Mutating a minibinder against a DUF1653 domain-containing protein

The surface covered by this 93-residue minibinder was mostly a stretch of β-strands on a DUF1653 domain-containing protein, flanked by loops and helices carrying positive charges. Whether a mutation strengthened, weakened or preserved binding was decided by computation, and the structures were likewise modelled rather than measured.

Target sequence: MDDARIKAQKDAQGWASVMAGNVYRHFKGGLYVVQGVAVHSETAELLVIYTSKDDPRKMWARPLEMFVSSVDKKKYPRAKQKKRFEKVKAVRNE

Starting binder: GKKRVANIYFYFNNGEKYVFVVFEVKDEDDEDVENQVYISEPIKVEESDEKIVKELGKKAKEFMESEEVKKMSFDEIVEKAKKIIEEYKKKFQ

The two are predicted to dock like this:
Amino acid sequence: MDDARIKAQKDAQGWASVMAGNVYRHFKGGLYVVQGVAVHSETAELLVIYTSKDDPRKMWARPLEMFVSSVDKKKYPRAKQKKRFEKVKAVRNE
Amino acid sequence: GKKRVANIYFYFNNGEKYVFVVFEVKDEDDEDVENQVYISEPIKVEESDEKIVKELGKKAKEFMESEEVKKMSFDEIVEKAKKIIEEYKKKFQ
């Protein structure tokens, strides 16, 4: 395993430690629970795995960079939320 | 148009390696359209990443790139994907 993949594993664990188990609001209004962060087998890119809060059987995945990115205000000028996913304070899905 | 992909992911838990496959139907032109996603159950593995990609990843990618898959609903894709995962798991029984 090369250095890039080793670093990616460490980074994935760090992100999971602060994200997993928490509820996030998507800027279009949905609520989701982060389940974890994984490493792509070929590219070492990080992937956030999450579920719909109201139906944990509905699973979703997005690259970490996308998950933590800001809303494109040119495309969504009426979005009130600055980040595509924002952590919901004081609520934990347990 | 739609893009149909399978990607292999690894994670570690208490020093043990797990693999899962993400099967996905994406809108190529709009990343904000919700993708249809099936994420397989993690499989504990002890083989090299390279061997796992050749054995599991190649089969999963070949399926998602096939002409057959273009004619399937996502539910049908999931059913076939589950069989690919189940067949791979048999080597560990």
């Amino acid at each position: 395993m090369d250095d890039a993949r080793i670093k990616a594993q460490k980074d994935a664990q760090g992100w999971a430690s602060v994200m997993a188990g928490n509820v996030y609001r998507h800027f279009k209004g949905g609520l989701y629970v982060v389940q974890g962060v994984a490493v792509h087998s070929e590219t070492a890119e990080l992937l956030v795995i999450y579920t719909s809060k109201d139906d944990p059987r509905k699973m979703w995945a997005r690259p970490l960079e996308m998950f933590v990115s800001s809303v494109d205000k040119k495309k969504y000028p009426r979005a009130k939320q600055k980040k595509r996913f924002e952590k919901v304070k004081a609520v934990r899905n347990e | 148009g739609k893009k149909r992909v399978a990607n292999i992911y690894f994670y570690f838990n208490n020093g043990e390696k797990y693999v899962f496959v993400v099967f996905e139907v994406k809108d190529e032109d709009d990343e904000d359209v919700e993708n249809q996603v099936y994420i397989s159950e993690p499989i504990k593995v002890e083989e090299s990443d390279e061997k796992i990609v050749k054995e599991l990843g190649k089969k999963a990618k070949e399926f998602m790139e096939s002409e057959e898959v273009k004619k399937m609903s996502f539910d049908e894709i999931v059913e076939k994907a589950k069989k690919i995962i189940e067949e791979y798991k048999k080597k560990f029984q």

The binder's first strand ran alongside target Val39 to Ser41, pairing with them through backbone hydrogen bonds, while an acidic binder loop reached toward target Lys75 and Arg84. Each candidate was built on the baseline, the best design so far, and compared with it.

The binder bearing Tyr9→Asn was predicted to engage the target less tightly than the baseline. Tyr9, on the first strand, had rested against target Ala38, Val39, His40 and Leu47. The candidate had no reliable pose, but a small polar amide would probably cover that largely nonpolar patch poorly.

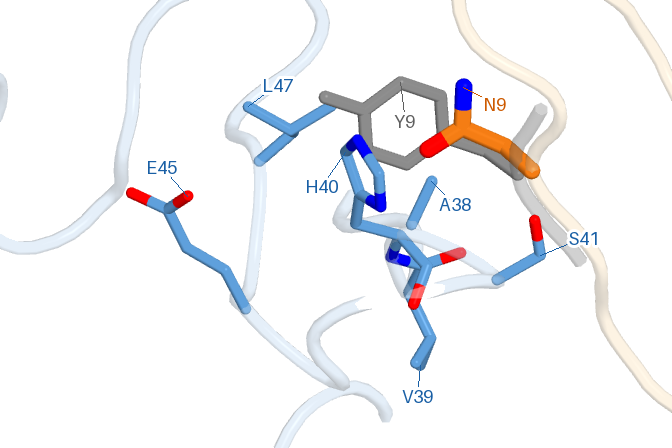
Tyr9→Asn near target Val39, His40 and Leu47, with the old side chain gray, the new one orange and target residues blue. Only one of the repeated predictions is pictured each time, with dashes for its possible hydrogen bonds; only those that persist from model to model count as bonds in the text.

Tyr9→Asp came out as probably far looser than the baseline, and could not be placed with confidence. Aspartate is about the size of asparagine, so the steeper drop suggested an added cost for taking a charge out of water and setting it against target Ala38 and Leu47.

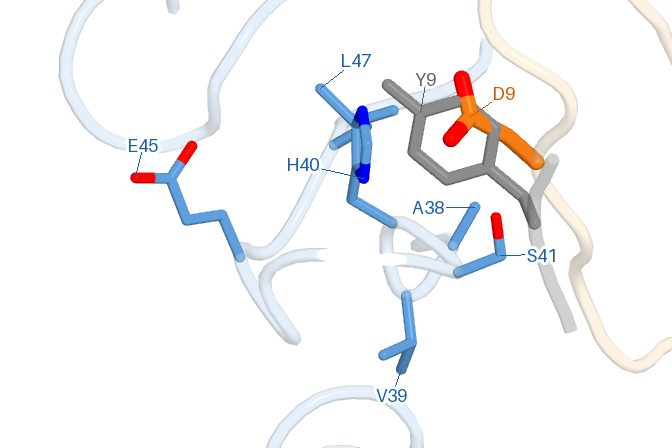
Tyr9→Asp beside target Ala38, Val39, His40 and Leu47.

Predicted binding after Glu24→Asp was essentially unchanged. Glu24, on the binder's second strand, had only grazed target Ala61, and the shorter aspartate made no lasting contact. There seemed to be little to lose, and the baseline stayed as it was.

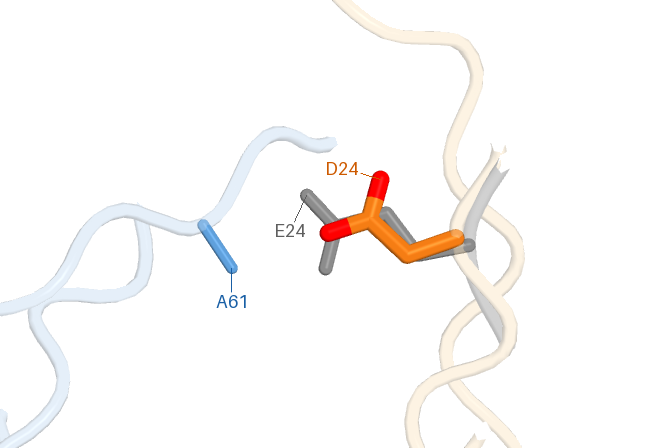
Glu24→Asp with target Ala61.

With Glu31→Asp, the binder was expected to hold the target about as tightly as the baseline. In the acidic loop, Glu31 had hydrogen-bonded through its backbone to target Arg62 and leaned on Met66. Aspartate kept neither contact steadily, suggesting that they contributed little.

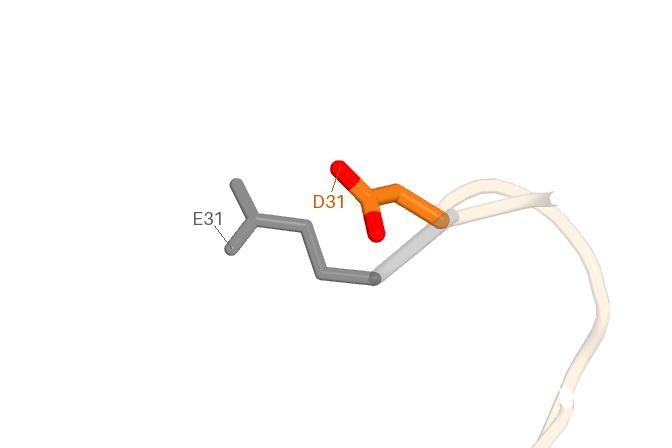
Glu31→Asp, with the old binder laid onto the new pose and no target residue close enough to draw.

Tyr9→Pro was flagged as probably looser than the baseline, with no dependable pose. Proline lacks both the reach of tyrosine toward target His40 and Leu47 and a backbone NH, so it may have given up the packing while also distorting the strand.

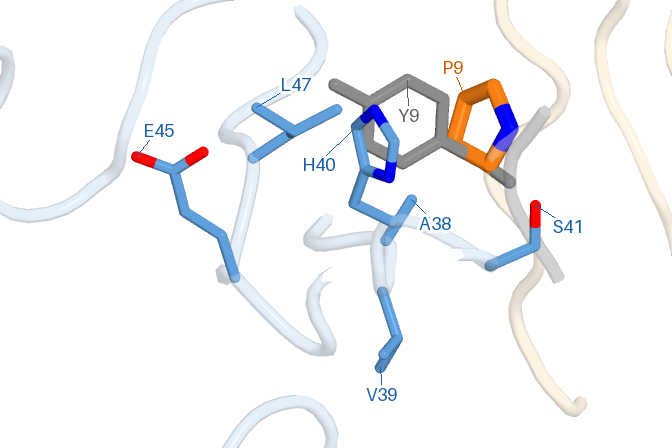
Tyr9→Pro alongside target Val39, His40 and Leu47.

After Glu31→Phe, computed binding stayed about level. Phenylalanine preserved the backbone hydrogen bond to target Arg62 and the contact with Met66, and also lay against Arg84. The extra contact brought no evident gain, and Glu31 was retained.

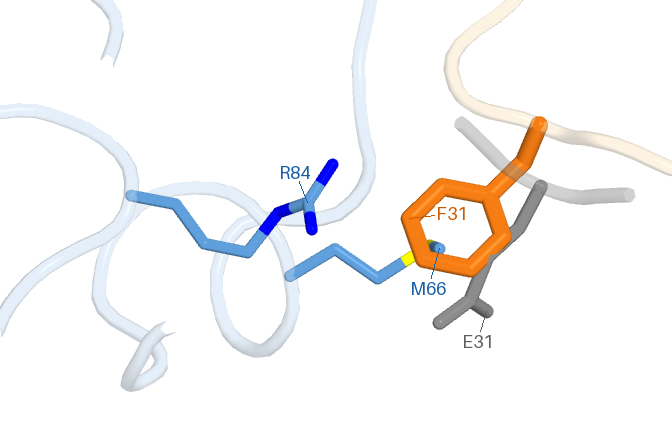
Glu31→Phe with target Met66 and Arg84.

The candidate carrying Tyr9→Ile was predicted to bind less tightly than the baseline, and its pose was uncertain. Isoleucine is hydrophobic and at home in strands, so those qualities were apparently not enough. The patch around target His40 and Leu47 seemed to prefer tyrosine's long, flat shape.

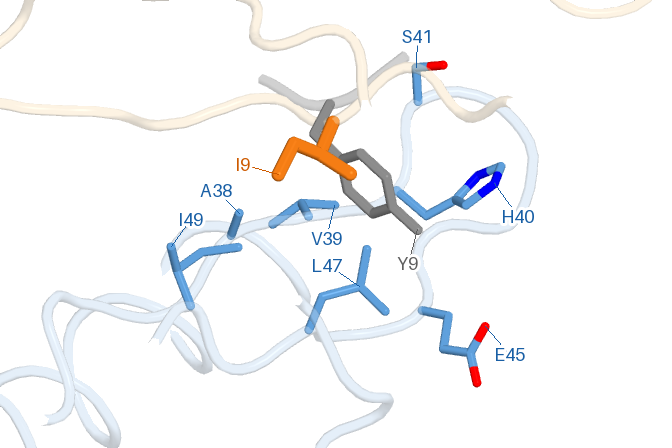
Tyr9→Ile near target Ala38, His40, Leu47 and Ile49.

Asn7→Tyr registered as probably looser than the baseline. Asn7, on the first strand, had both hydrogen-bonded to target His40 and nestled against it. No trustworthy pose emerged, but a bulky ring would be unlikely to reproduce the short amide's hydrogen bond.

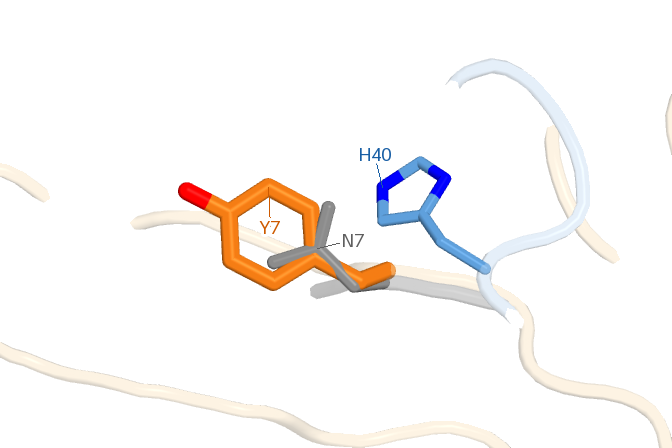
Asn7→Tyr with target His40.

Binding after Glu24→Ile was reduced, according to the prediction, and the binder's position became unclear. The lost brush with target Ala61 did not explain this, since aspartate had given it up harmlessly. This position may simply suit a polar or acidic side chain.

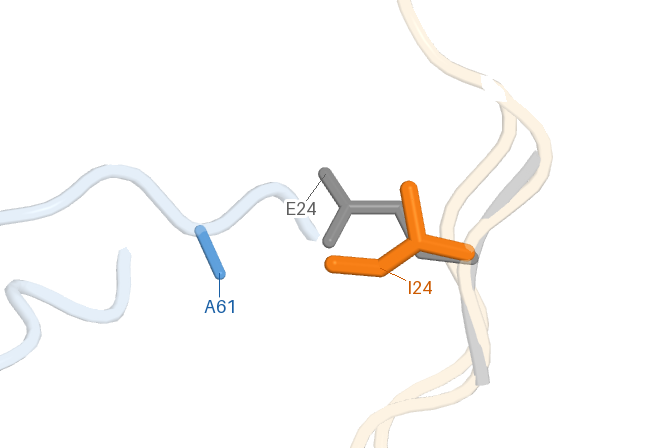
Glu24→Ile near target Ala61, with the variant laid onto the earlier design's pose.

The binder with Glu34→Lys was modelled as binding about as tightly as the baseline. This loop residue lay on target Trp60 before and after the charge reversal, plausibly through the hydrocarbon stem that both side chains share. Elsewhere, binder Phe10 picked up packing against target Val39, and binder Asp49 lost its salt bridge to target Arg5.

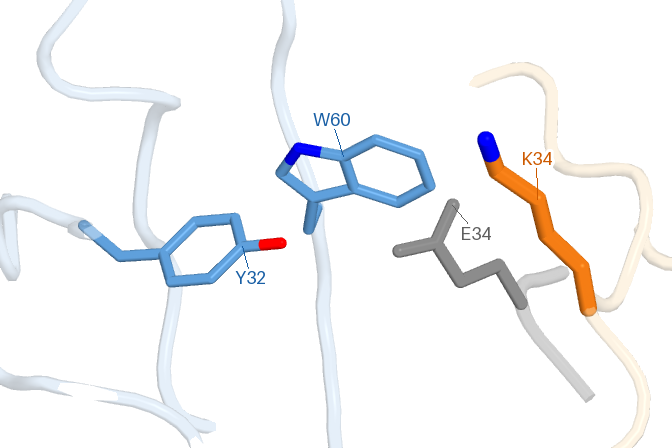
Glu34→Lys with target Tyr32 and Trp60.

Glu34→Leu was probably indistinguishable from the baseline in predicted binding. Leucine also rested on target Trp60, with the same gain at binder Phe10 and loss at Asp49. Acidic, basic and nonpolar side chains thus appeared interchangeable here, and neither replacement was carried forward.

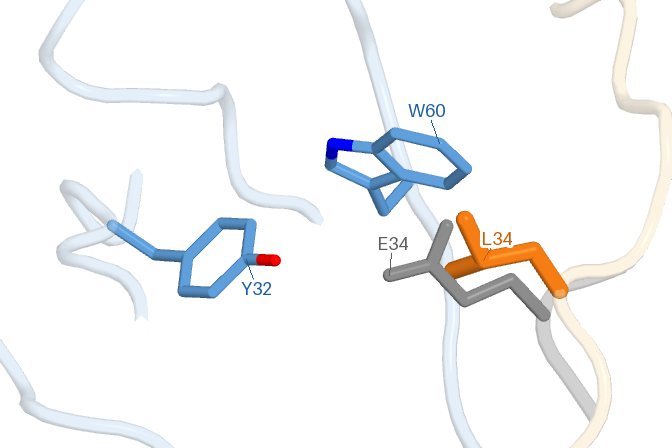
Glu34→Leu with target Tyr32 and Trp60.

Following Tyr9→Glu, predicted binding fell sharply, leaving no credible pose. Glutamate reaches farther than aspartate but likewise replaced the ring on target Ala38, Val39, His40 and Leu47 with a carboxylate. The two acids fared worst at this position, consistent with a patch that resists negative charge.

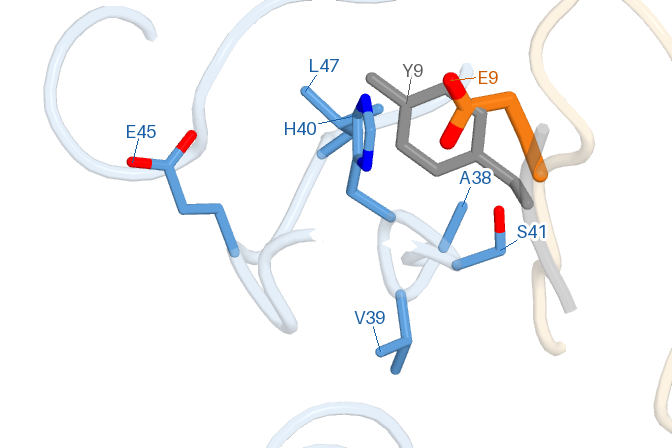
Tyr9→Glu beside target Ala38, His40, Glu45 and Leu47.

The candidate bearing Asp30→Tyr was expected to engage the target less tightly than the baseline. Asp30, in the acidic loop, had formed a salt bridge with target Lys75, which tyrosine cannot do. Without a convincing pose, the cause could have been either the missing charge or the added bulk.

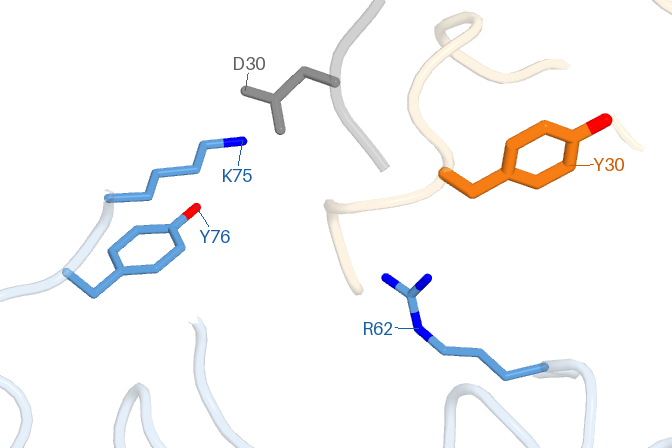
Asp30→Tyr near target Arg62, Lys75 and Tyr76, with the variant laid onto the earlier design's pose.

Phe20→Glu was flagged as probably far looser than the baseline, and the model found no secure placement. From the second strand, Phe20 had covered target Ala38 and Ile49. These hydrocarbon side chains offer a carboxylate no partner, so the mutation likely exchanged favorable packing for a stranded charge.

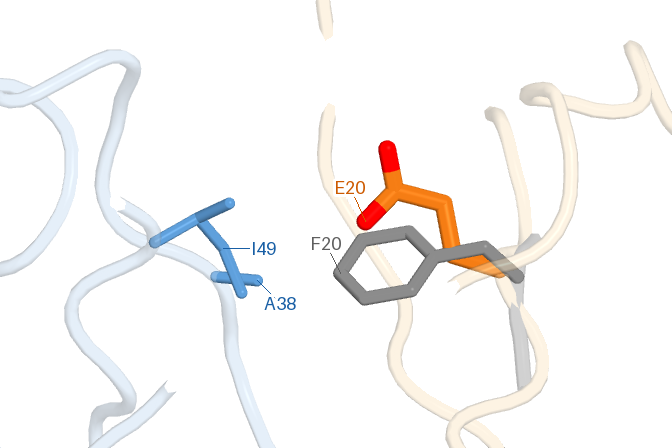
Phe20→Glu near target Ala38 and Ile49, with the variant laid onto the earlier design's pose.

Computed binding after Asp30→Asn was about the same, and the baseline stood. The pose shifted, asparagine found no steady partner, and binder Asp32 lost its hydrogen bond to target Tyr76. The bridge to target Lys75 therefore looked dispensable, making bulk the likelier problem with tyrosine at position 30.

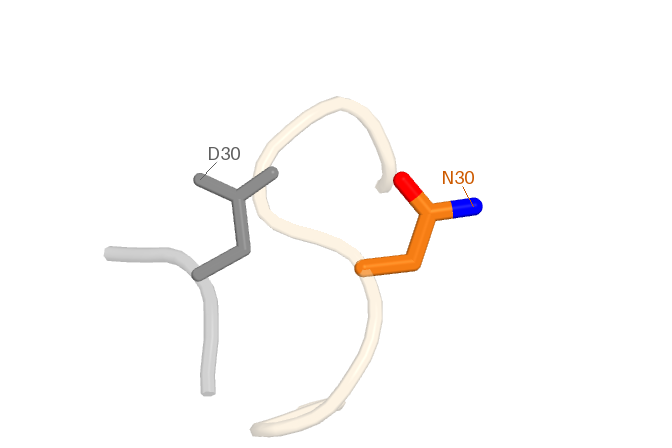
Asp30→Asn, with the old binder laid onto the new pose and no target residue near enough to draw.

The binder bearing Phe10→Tyr was predicted to engage the target far more tightly, and it became the baseline. On the first strand, Phe10 had paired backbone to backbone with target Val39 and touched Ser41. Tyrosine kept both contacts and added packing on Val39, while the bridge from binder Asp49 to target Arg5 disappeared. The same changes had accompanied the neutral mutations at position 34, so they did not account for the large gain. A more polar ring may have suited the strand edge, though the hydroxyl showed no hydrogen bond to the target.

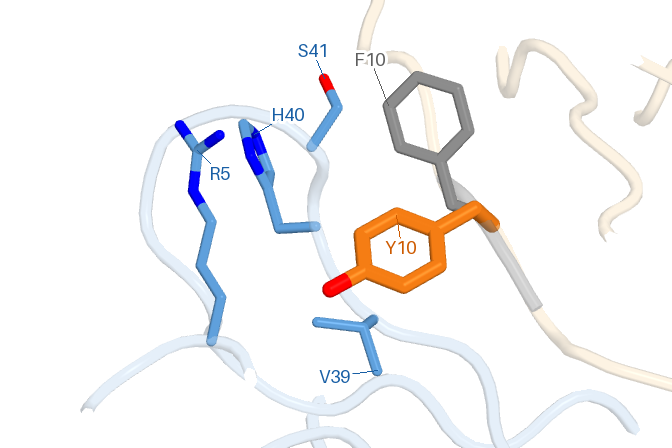
Phe10→Tyr with target Arg5, Val39, His40 and Ser41.

Tyr10→His came out as probably tighter than that new baseline, and replaced it. Histidine retained the backbone pairing and packing, and added hydrogen bonds to the backbone of target Val39 and to Ser41. Its ring nitrogens plausibly let it pack while also satisfying polar groups on the target strand. Nearby, binder Phe20 gained contact with target Leu47, and binder Glu50 formed a salt bridge with target Arg5. In exchange, binder Ile8 lost its packing and a hydrogen bond at target Ser41, though their backbones stayed paired, and binder Tyr9 came off target Ala38.

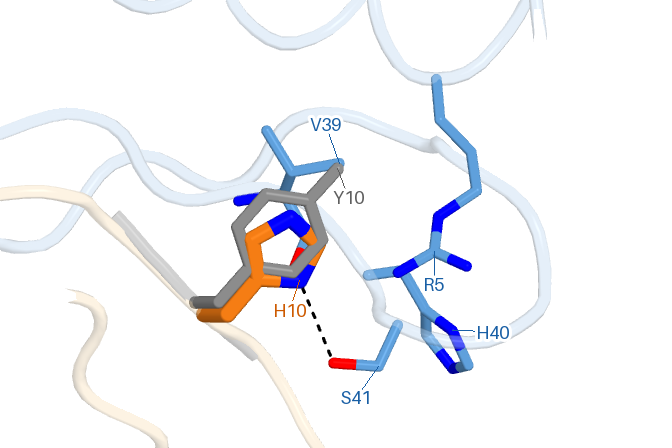
Tyr10→His with target Arg5, Val39, His40 and Ser41.

That candidate was the best overall. It differed from the start only by Phe10→His, reached by way of tyrosine, and was predicted to bind far better, with a confidently modelled interface.

Final binder: GKKRVANIYHYFNNGEKYVFVVFEVKDEDDEDVENQVYISEPIKVEESDEKIVKELGKKAKEFMESEEVKKMSFDEIVEKAKKIIEEYKKKFQ

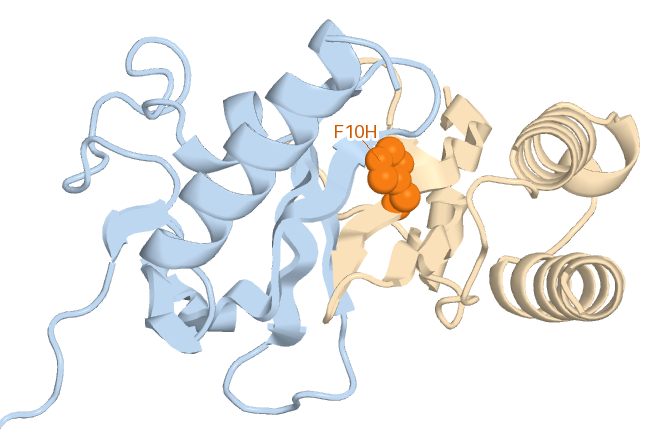
The final complex, with the target pale blue, the binder pale orange and the side chain changed from the start, His10, as orange spheres.

The predictions favored a binder that paired its first strand with target Val39 to Ser41 and covered the adjoining nonpolar patch with rings. On the binder, that meant tyrosine at position 9 over target His40 and Leu47, phenylalanine at 20 over target Ala38, Leu47 and Ile49, and asparagine rather than tyrosine at 7 beside target His40. Position 10 did best with a polar ring, above all histidine, which could hydrogen-bond to target Val39 and Ser41.

The binder's loop was more forgiving: positions 31 and 34 accepted varied side chains, and 30 could lose its charge while staying small. Binder Asp32 bridged to target Lys75 and Arg84, but was never mutated, so its importance remained untested. The predictions argued most strongly against acids at binder positions 9 and 20, and also against the other replacements tried for Tyr9, a bulky ring at 30 and isoleucine at 24.